# Variants of a minibinder against a Chloroflexota MPN domain-containing protein

The target was an MPN domain-containing protein from Chloroflexota, possibly a single domain of it. Its binding site consisted mostly of helices and loops, with hydrophobic side chains lying among acidic and other polar ones.

Target sequence: MNQYPAPYLSLKKETLSTLFEDISQRPDIEACGVLLGSIDAHGNWHVDQAYPLRNTAASPVYFEFAPDELLQIELLSPGQVIGVYHSHPTGFPRASATDCENMQRVNQDQQIPWAWIIIRGPFDAASLHTMHGEITPSSMIAYHHFECTGLKIIPIVIQSS

Starting binder, 63 residues: SRFAVNAMVVKLFREYRKLLIEDGIDFDAEAVREKVKGFSKEDADEIVEVFKKFVEKLKEELQ

The predicted pose of the binder on its target:
């Protein structure tokens, strides 16, 4: 029985710990990486894990990957890169103008069906302490830019492994 | 932009992997250049070179 209206993004609970660990190691820049999993026949994203990548910009307001580092993940996990994540250490709660441009370009112009997760700060020591080793689900927002309807927020469902 | 390069190399690699594995069609650098002609010369060159590197890795694994 389909419990959620499509499209949605499911995320395994242990991914919250992976995101927390990544963000804790670099709380002052945009932490970033790939989402590994599958997209089902109804267009839902099923994220099995997050894999951190270096932010080559090393910036608190911008992220990018080295293409060879990204492609190495695709080689090792064929067909499993279904999206990306990045943090907003400034606390900005939504996609920036730059984020929206990237989403449109990748999802619509290039026809790559990535989902995008943004995790908002702050990530100072006090804030990280209150998370108890896992990113709080309410600090996350997921997006996809649909061909006909444009940028949409995708409901996130946390699932046990 | 740098992120457009990132997304394109993933897309092209998946398409090529499919062509090689399912159809036995070998890599063609000029076909890749045609698909990326909308990028700057520097970005297109980077896409082609990164793609060549990983196509060779893929072929080695399929032996």
């Amino acid at each position: 029985m389909n419990q959620y209206p499509a499209p949605y993004l499911s995320l395994k609970k242990e991914t919250l710990s992976t995101l927390f660990e990544d963000i804790s190691q670099r709380p002052d820049i945009e932490a970033c990486g790939v989402l590994l999993g599958s997209i089902d026949a109804h267009g839902n994203w099923h994220v099995d894990q997050a894999y951190p990548l270096r932010n080559t910009a090393a910036s608190p307001v911008y992220f990018e990957f080295a293409p060879d580092e990204l492609l190495q993940i695709e080689l090792l996990s064929p067909g499993q890169v279904i999206g990306v994540y990045h943090s907003h250490p400034t606390g900005f709660p939504r996609a920036s103008a730059t984020d929206c441009e990237n989403m449109q370009r990748v999802n619509q112009d290039q026809q790559i069906p990535w989902a995008w997760i943004i995790i908002r700060g702050p990530f100072d020591a006090a804030s990280l302490h209150t998370m108890h080793g896992e990113i709080t689900p309410s600090s996350m927002i997921a997006y996809h830019h649909f061909e006909c309807t444009g940028l949409k927020i995708i409901p996130i469902v946390i699932q046990s492994s | 932009s740098r992120f457009a390069v990132n997304a394109m190399v993933v897309k092209l690699f998946r398409e090529y992997r499919k062509l090689l594995i399912e159809d036995g069609i070998d890599f063609d650098a000029e076909a890749v250049r045609e698909k990326v002609k909308g990028f700057s010369k520097e970005d297109a060159d980077e896409i082609v070179e990164v793609f060549k590197k990983f196509v060779e890795k893929l072929k080695e694994e399929l032996q």

All structures and binding effects described here were computed rather than measured. Each candidate was made from, and compared with, the reference, meaning the best design up to that point.

## p.Glu46Trp

The change p.Glu46Trp was predicted to impair binding. In binder helix 3, tryptophan rested against target Pro67, which glutamate had only grazed. This added contact did not explain the result.

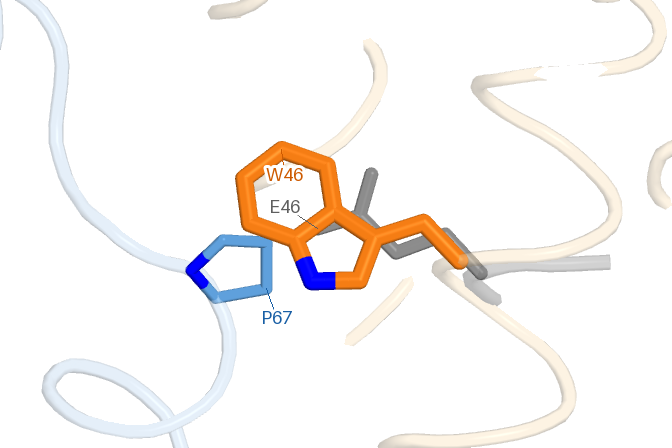
The change p.Glu46Trp beside target Pro67, with the old side chain gray, the new one orange and the target blue. The close-ups each come from a single predicted structure, whose polar contacts are dashed; the text counts only contacts that most of the models share.

## p.Arg2Pro + p.Phe3Tyr + p.Arg14Asp

With p.Arg2Pro + p.Phe3Tyr + p.Arg14Asp, all in helix 1, the candidate was predicted to bind worse. Binder Tyr3 hydrogen-bonded to the backbone of target Phe63 but left much of phenylalanine's hydrophobic pocket, including Phe65, Trp114 and Trp116. Proline lost target Pro67, and aspartate put a like charge beside target Glu74 in place of a salt bridge. Any of these could have contributed.

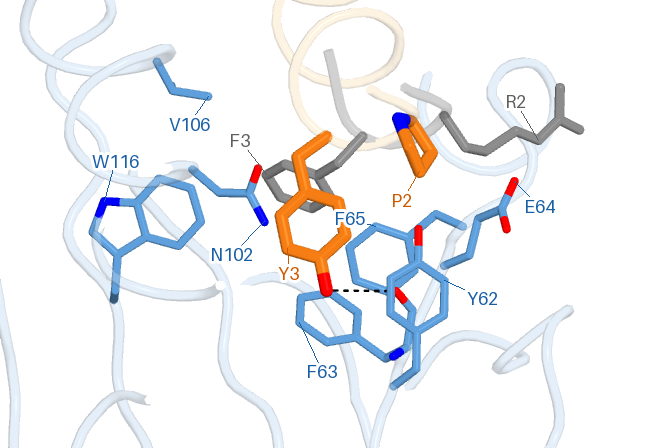
The changes p.Phe3Tyr + p.Arg2Pro near target Phe63, Glu64 and Phe65.

## p.Val9Tyr + p.Arg14Met

Together, p.Val9Tyr + p.Arg14Met were predicted to impair binding greatly. Tyrosine made fuller contact with target Pro67 and Leu71, while methionine gave up arginine's bonds to target Glu74 and the Val81 backbone. Crowding by the ring or the lost polar contacts may have been responsible.

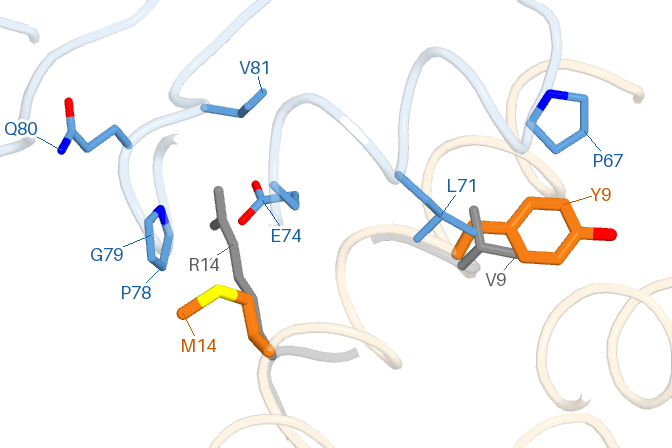
The changes p.Arg14Met + p.Val9Tyr with target Pro67, Leu71, Glu74 and Val81.

## p.Val9Met

The p.Val9Met candidate was predicted to bind better and became the reference. Methionine settled against target Pro67, which valine had scarcely reached, although binder Val50 lost its contact there. A longer, flexible hydrophobic chain probably spanned the gap more easily.

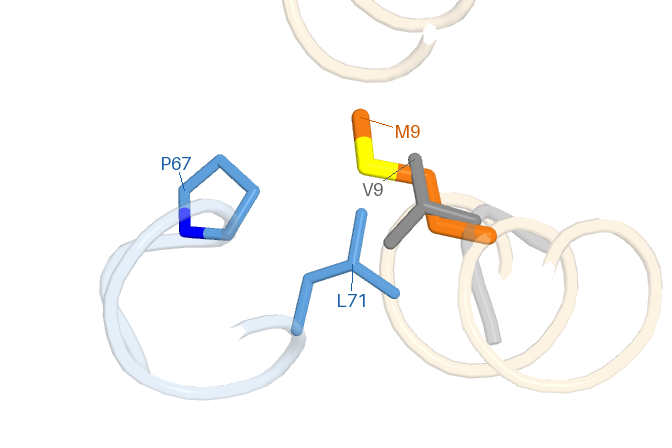
The change p.Val9Met beside target Pro67 and Leu71.

## p.Arg2Met + p.Phe13Ile + p.Leu58Phe

Much worse binding was predicted for p.Arg2Met + p.Phe13Ile + p.Leu58Phe. Methionine could not keep arginine's salt bridge to target Glu64. Binder Ile13 in helix 1 and Lys57 in helix 3 lost target Leu75, though Phe58 still touched it. Poorer coverage of that leucine was one plausible cause.

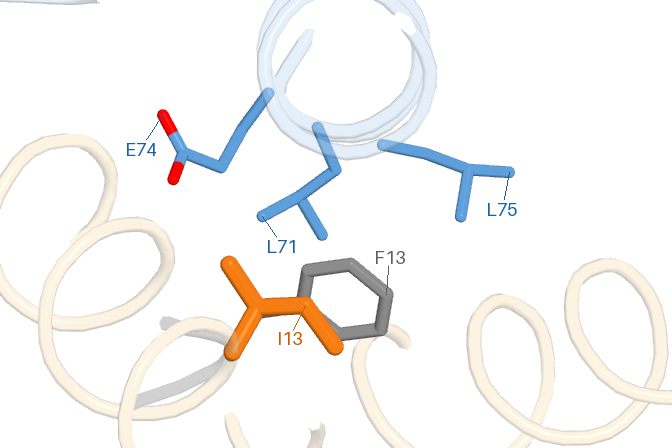
The change p.Phe13Ile with target Leu71, Glu74 and Leu75.

## p.Arg14Asn

On its own, p.Arg14Asn was predicted to leave binding essentially unchanged. The shorter asparagine lost the salt bridge to target Glu74 and the hydrogen bond to the Val81 backbone. These apparently added little net benefit, perhaps because water could satisfy the same groups.

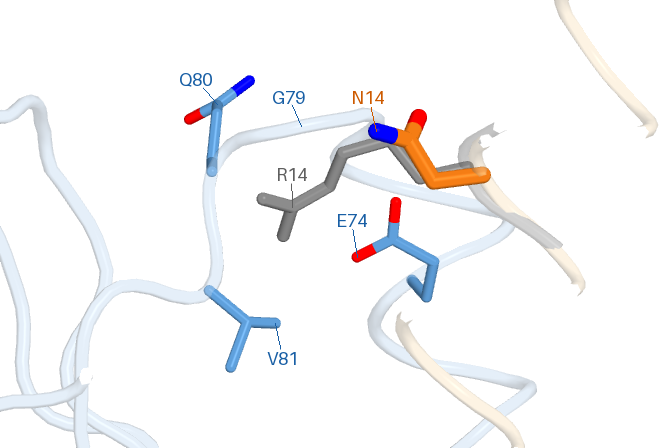
The change p.Arg14Asn near target Glu74, Gly79 and Val81.

## p.Tyr16Gln + p.Glu61Met

The pair p.Tyr16Gln + p.Glu61Met was predicted to improve binding greatly, and both changes were carried forward. In helix 3, methionine lay against target Leu75, a nonpolar surface that glutamate had only brushed. Binder position 16, in helix 1, made no lasting target contact before or after. Covering Leu75 was the likelier explanation, but neither change was tested alone.

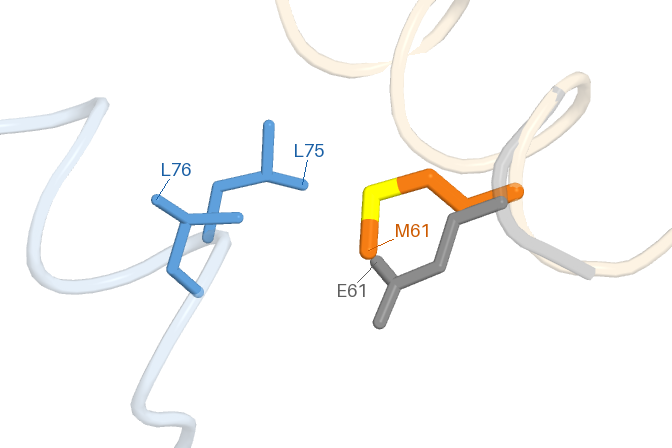
The change p.Glu61Met beside target Leu75 and Leu76.

## p.Phe13Met

With p.Phe13Met, the design was predicted to bind much worse. Methionine kept target Leu71 and Glu74 but lost Leu75, and other contacts shifted, with losses along binder helix 1 and gains along helix 3. The broad aromatic ring seemed necessary to span both leucines.

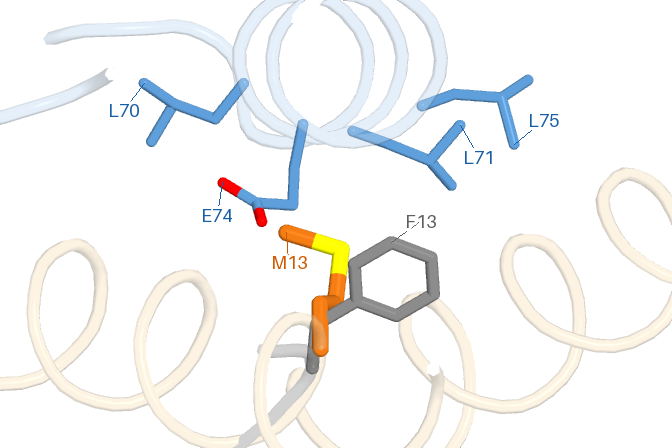
The change p.Phe13Met with target Leu71, Glu74 and Leu75.

## p.Phe3Met + p.Asn6Met + p.Phe51Val

Better binding was predicted for p.Phe3Met + p.Asn6Met + p.Phe51Val, which became the reference. Binder Met3 stayed in the aromatic pocket, though without reaching target Val84 or Val106. In the same helix, Met6 traded a backbone hydrogen bond for nonpolar contact with target Phe65. In binder helix 3, position 51 remained off the interface, while Lys53 gained a salt bridge to target Asp68. The flexible methionines may have eased the fit, but no change was isolated.

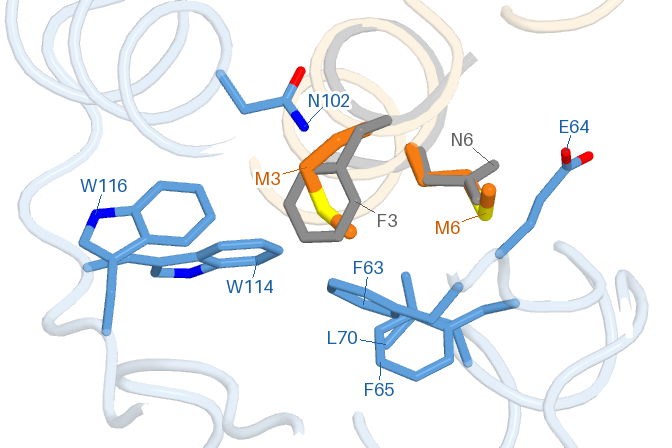
The changes p.Phe3Met + p.Asn6Met among target Phe63, Phe65, Leu70, Trp114 and Trp116.

## p.Ala4Ile + p.Phe39Tyr

Predicted binding stayed about the same with p.Ala4Ile + p.Phe39Tyr, so the reference was kept. Like alanine, isoleucine touched target Arg105 and hydrogen-bonded through its backbone to Gln110. Tyr39, in a binder loop, added a hydrogen bond to that glutamine without evident benefit.

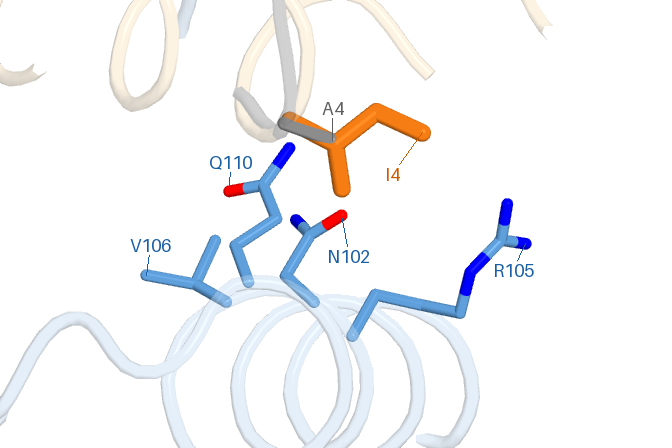
The change p.Ala4Ile near target Arg105 and Gln110.

## p.Phe13Tyr + p.Arg14Lys + p.Val50Ala

The candidate with p.Phe13Tyr + p.Arg14Lys + p.Val50Ala was predicted to bind about as well and was not retained. Tyrosine preserved the ring's contacts with target Leu71, Glu74 and Leu75, probably explaining its tolerance. Lysine touched target Glu74 without a salt bridge, and alanine largely withdrew from target Pro67 and Leu71.

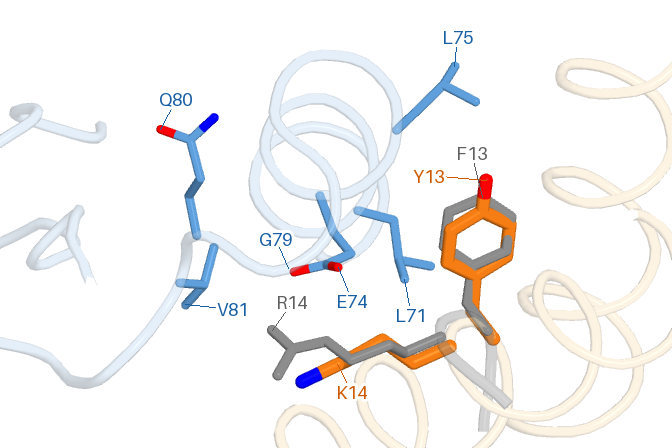
The changes p.Phe13Tyr + p.Arg14Lys with target Leu71, Glu74 and Leu75.

## p.Val10Ile + p.Val50Tyr

No clear binding difference was predicted for p.Val10Ile + p.Val50Tyr, and the reference stood. Isoleucine, in helix 1, exchanged target Trp114 for Leu71, while tyrosine added target Asp68. Both larger side chains apparently found room.

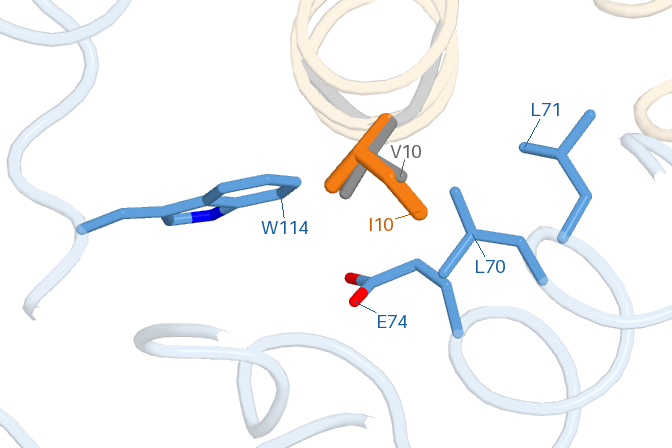
The change p.Val10Ile among target Leu70, Leu71, Glu74 and Trp114.

## p.Ala4Gln + p.Phe13Val + p.Arg17Trp

Combining p.Ala4Gln + p.Phe13Val + p.Arg17Trp was predicted to impair binding. Glutamine added contact with target Gln110, and tryptophan in helix 1 met target Pro78 as arginine had. The small valine fell short of target Leu75, a likely cost, and binder Met3 lost target Phe65.

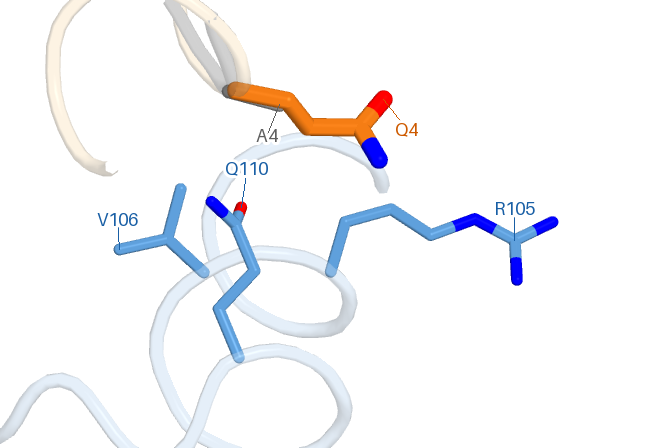
The change p.Ala4Gln near target Arg105, Val106 and Gln110.

## p.Met6Asp + p.Val50Gln

The changes p.Met6Asp + p.Val50Gln were predicted to have little effect on binding and were dropped. On the target, aspartate retained only Leu70 and glutamine only Pro67, while the salt bridges to Glu64 and Asp68 disappeared. The contacts did not account for this tolerance.

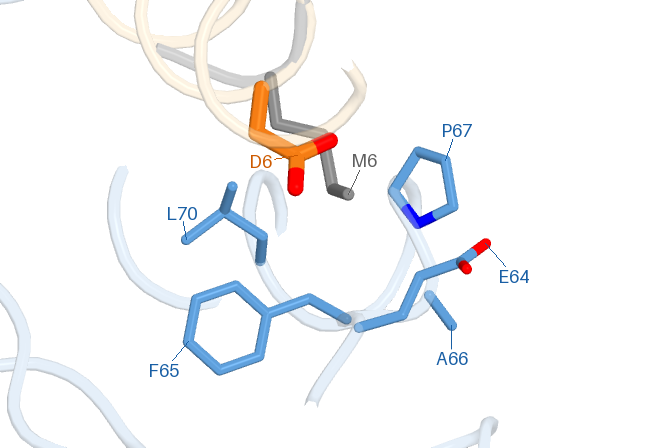
The change p.Met6Asp beside target Phe65, Pro67 and Leu70.

## p.Met6Gln + p.Asp43Glu

With p.Met6Gln + p.Asp43Glu, predicted binding was similar, leaving the reference in place. Glutamine hydrogen-bonded to the backbone of target Phe65, perhaps offsetting lost contact with Pro67. Binder position 43, in helix 3, stayed clear of the target.

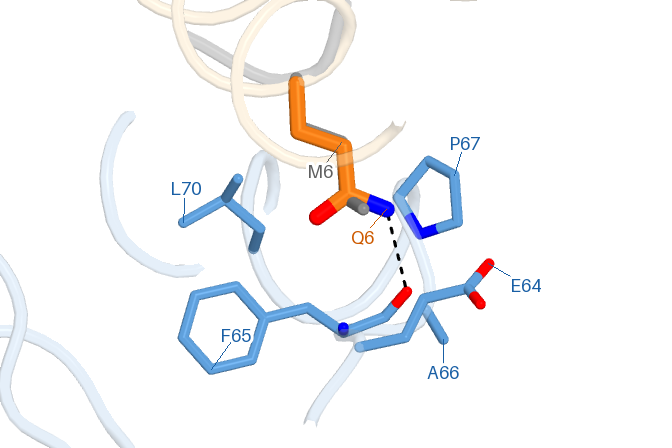
The change p.Met6Gln beside target Phe65, Pro67 and Leu70.

## p.Val10Tyr + p.Lys53Glu

The p.Val10Tyr + p.Lys53Glu candidate was predicted to bind worse. Tyrosine hydrogen-bonded to target Glu74 and the Val81 backbone, supplanting binder Arg14, but lost target Leu70. Glutamate removed the salt bridge to target Asp68. Poorer hydrophobic fit or extra negative charge near an acidic surface may have been the cause.

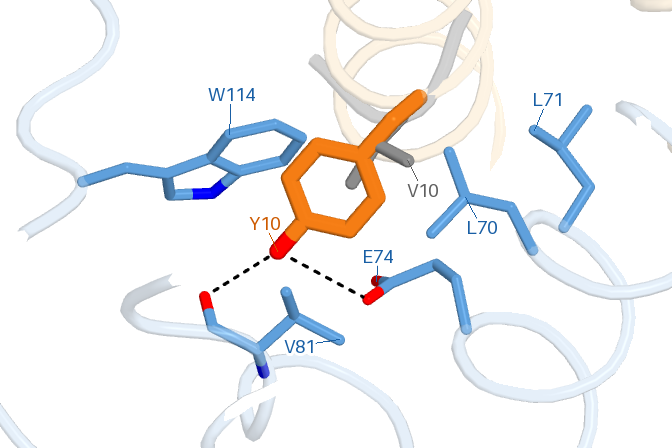
The change p.Val10Tyr with target Leu70, Glu74, Val81 and Trp114.

## p.Met9Trp + p.Lys57Trp

Introducing p.Met9Trp + p.Lys57Trp was predicted to impair binding. Binder Trp57 kept target Leu75, and Trp9 additionally reached target Leu70. However, binder Met6 lost target Pro67 and Leu70, and Met3 lost target Phe65, suggesting that the bulky Trp9 displaced its neighbors.

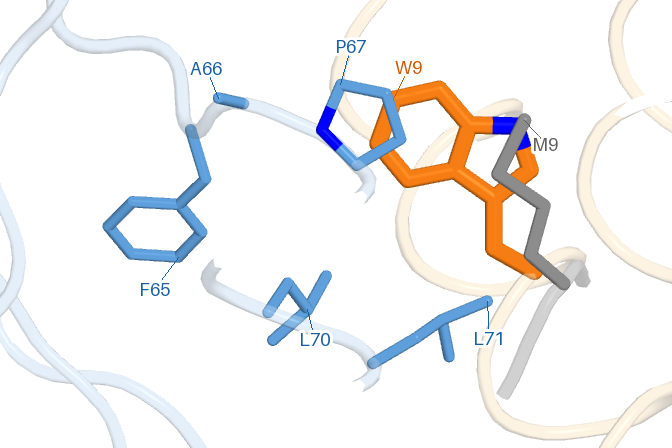
The change p.Met9Trp near target Pro67, Leu70 and Leu71.

## The resulting design and the target's preferences

The best design carried p.Phe3Met + p.Asn6Met + p.Val9Met + p.Tyr16Gln + p.Phe51Val + p.Glu61Met and was predicted to bind much better than the start.

Final sequence: SRMAVMAMMVKLFREQRKLLIEDGIDFDAEAVREKVKGFSKEDADEIVEVVKKFVEKLKEMLQ

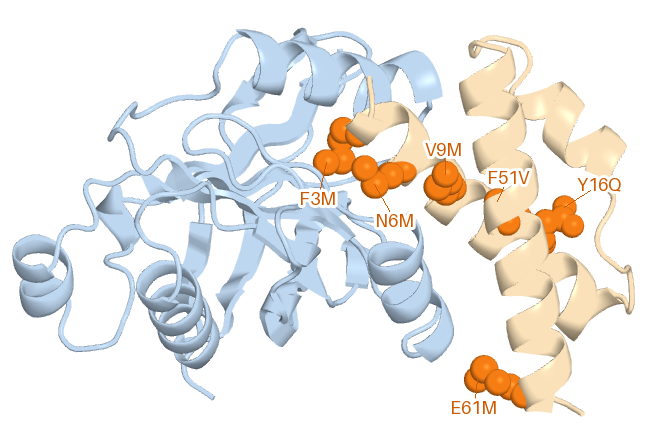
The final complex, with the target pale blue, the binder pale orange and side chains differing from the start as orange spheres.

The predictions favored hydrophobic coverage by binder helices 1 and 3. The clearest preferences were an aromatic ring at position 13 spanning target Leu71 and Leu75, and methionine at position 9 against target Pro67. Combined changes also supported methionine at 61 over target Leu75, methionine or phenylalanine at 3 in the aromatic pocket, and valine or isoleucine at 10 against target Leu70. Binder positions 6 and 50 accepted varied side chains, and the Arg14 salt bridge appeared dispensable.

The main thing to avoid, according to the predictions, was losing the ring at binder position 13. Bulky aromatics at 9 or 10 and tyrosine at 3 also looked unfavorable, though they were seen only alongside other changes. Tryptophan at 46 was disfavored by itself, so added contact alone did not ensure better predicted binding.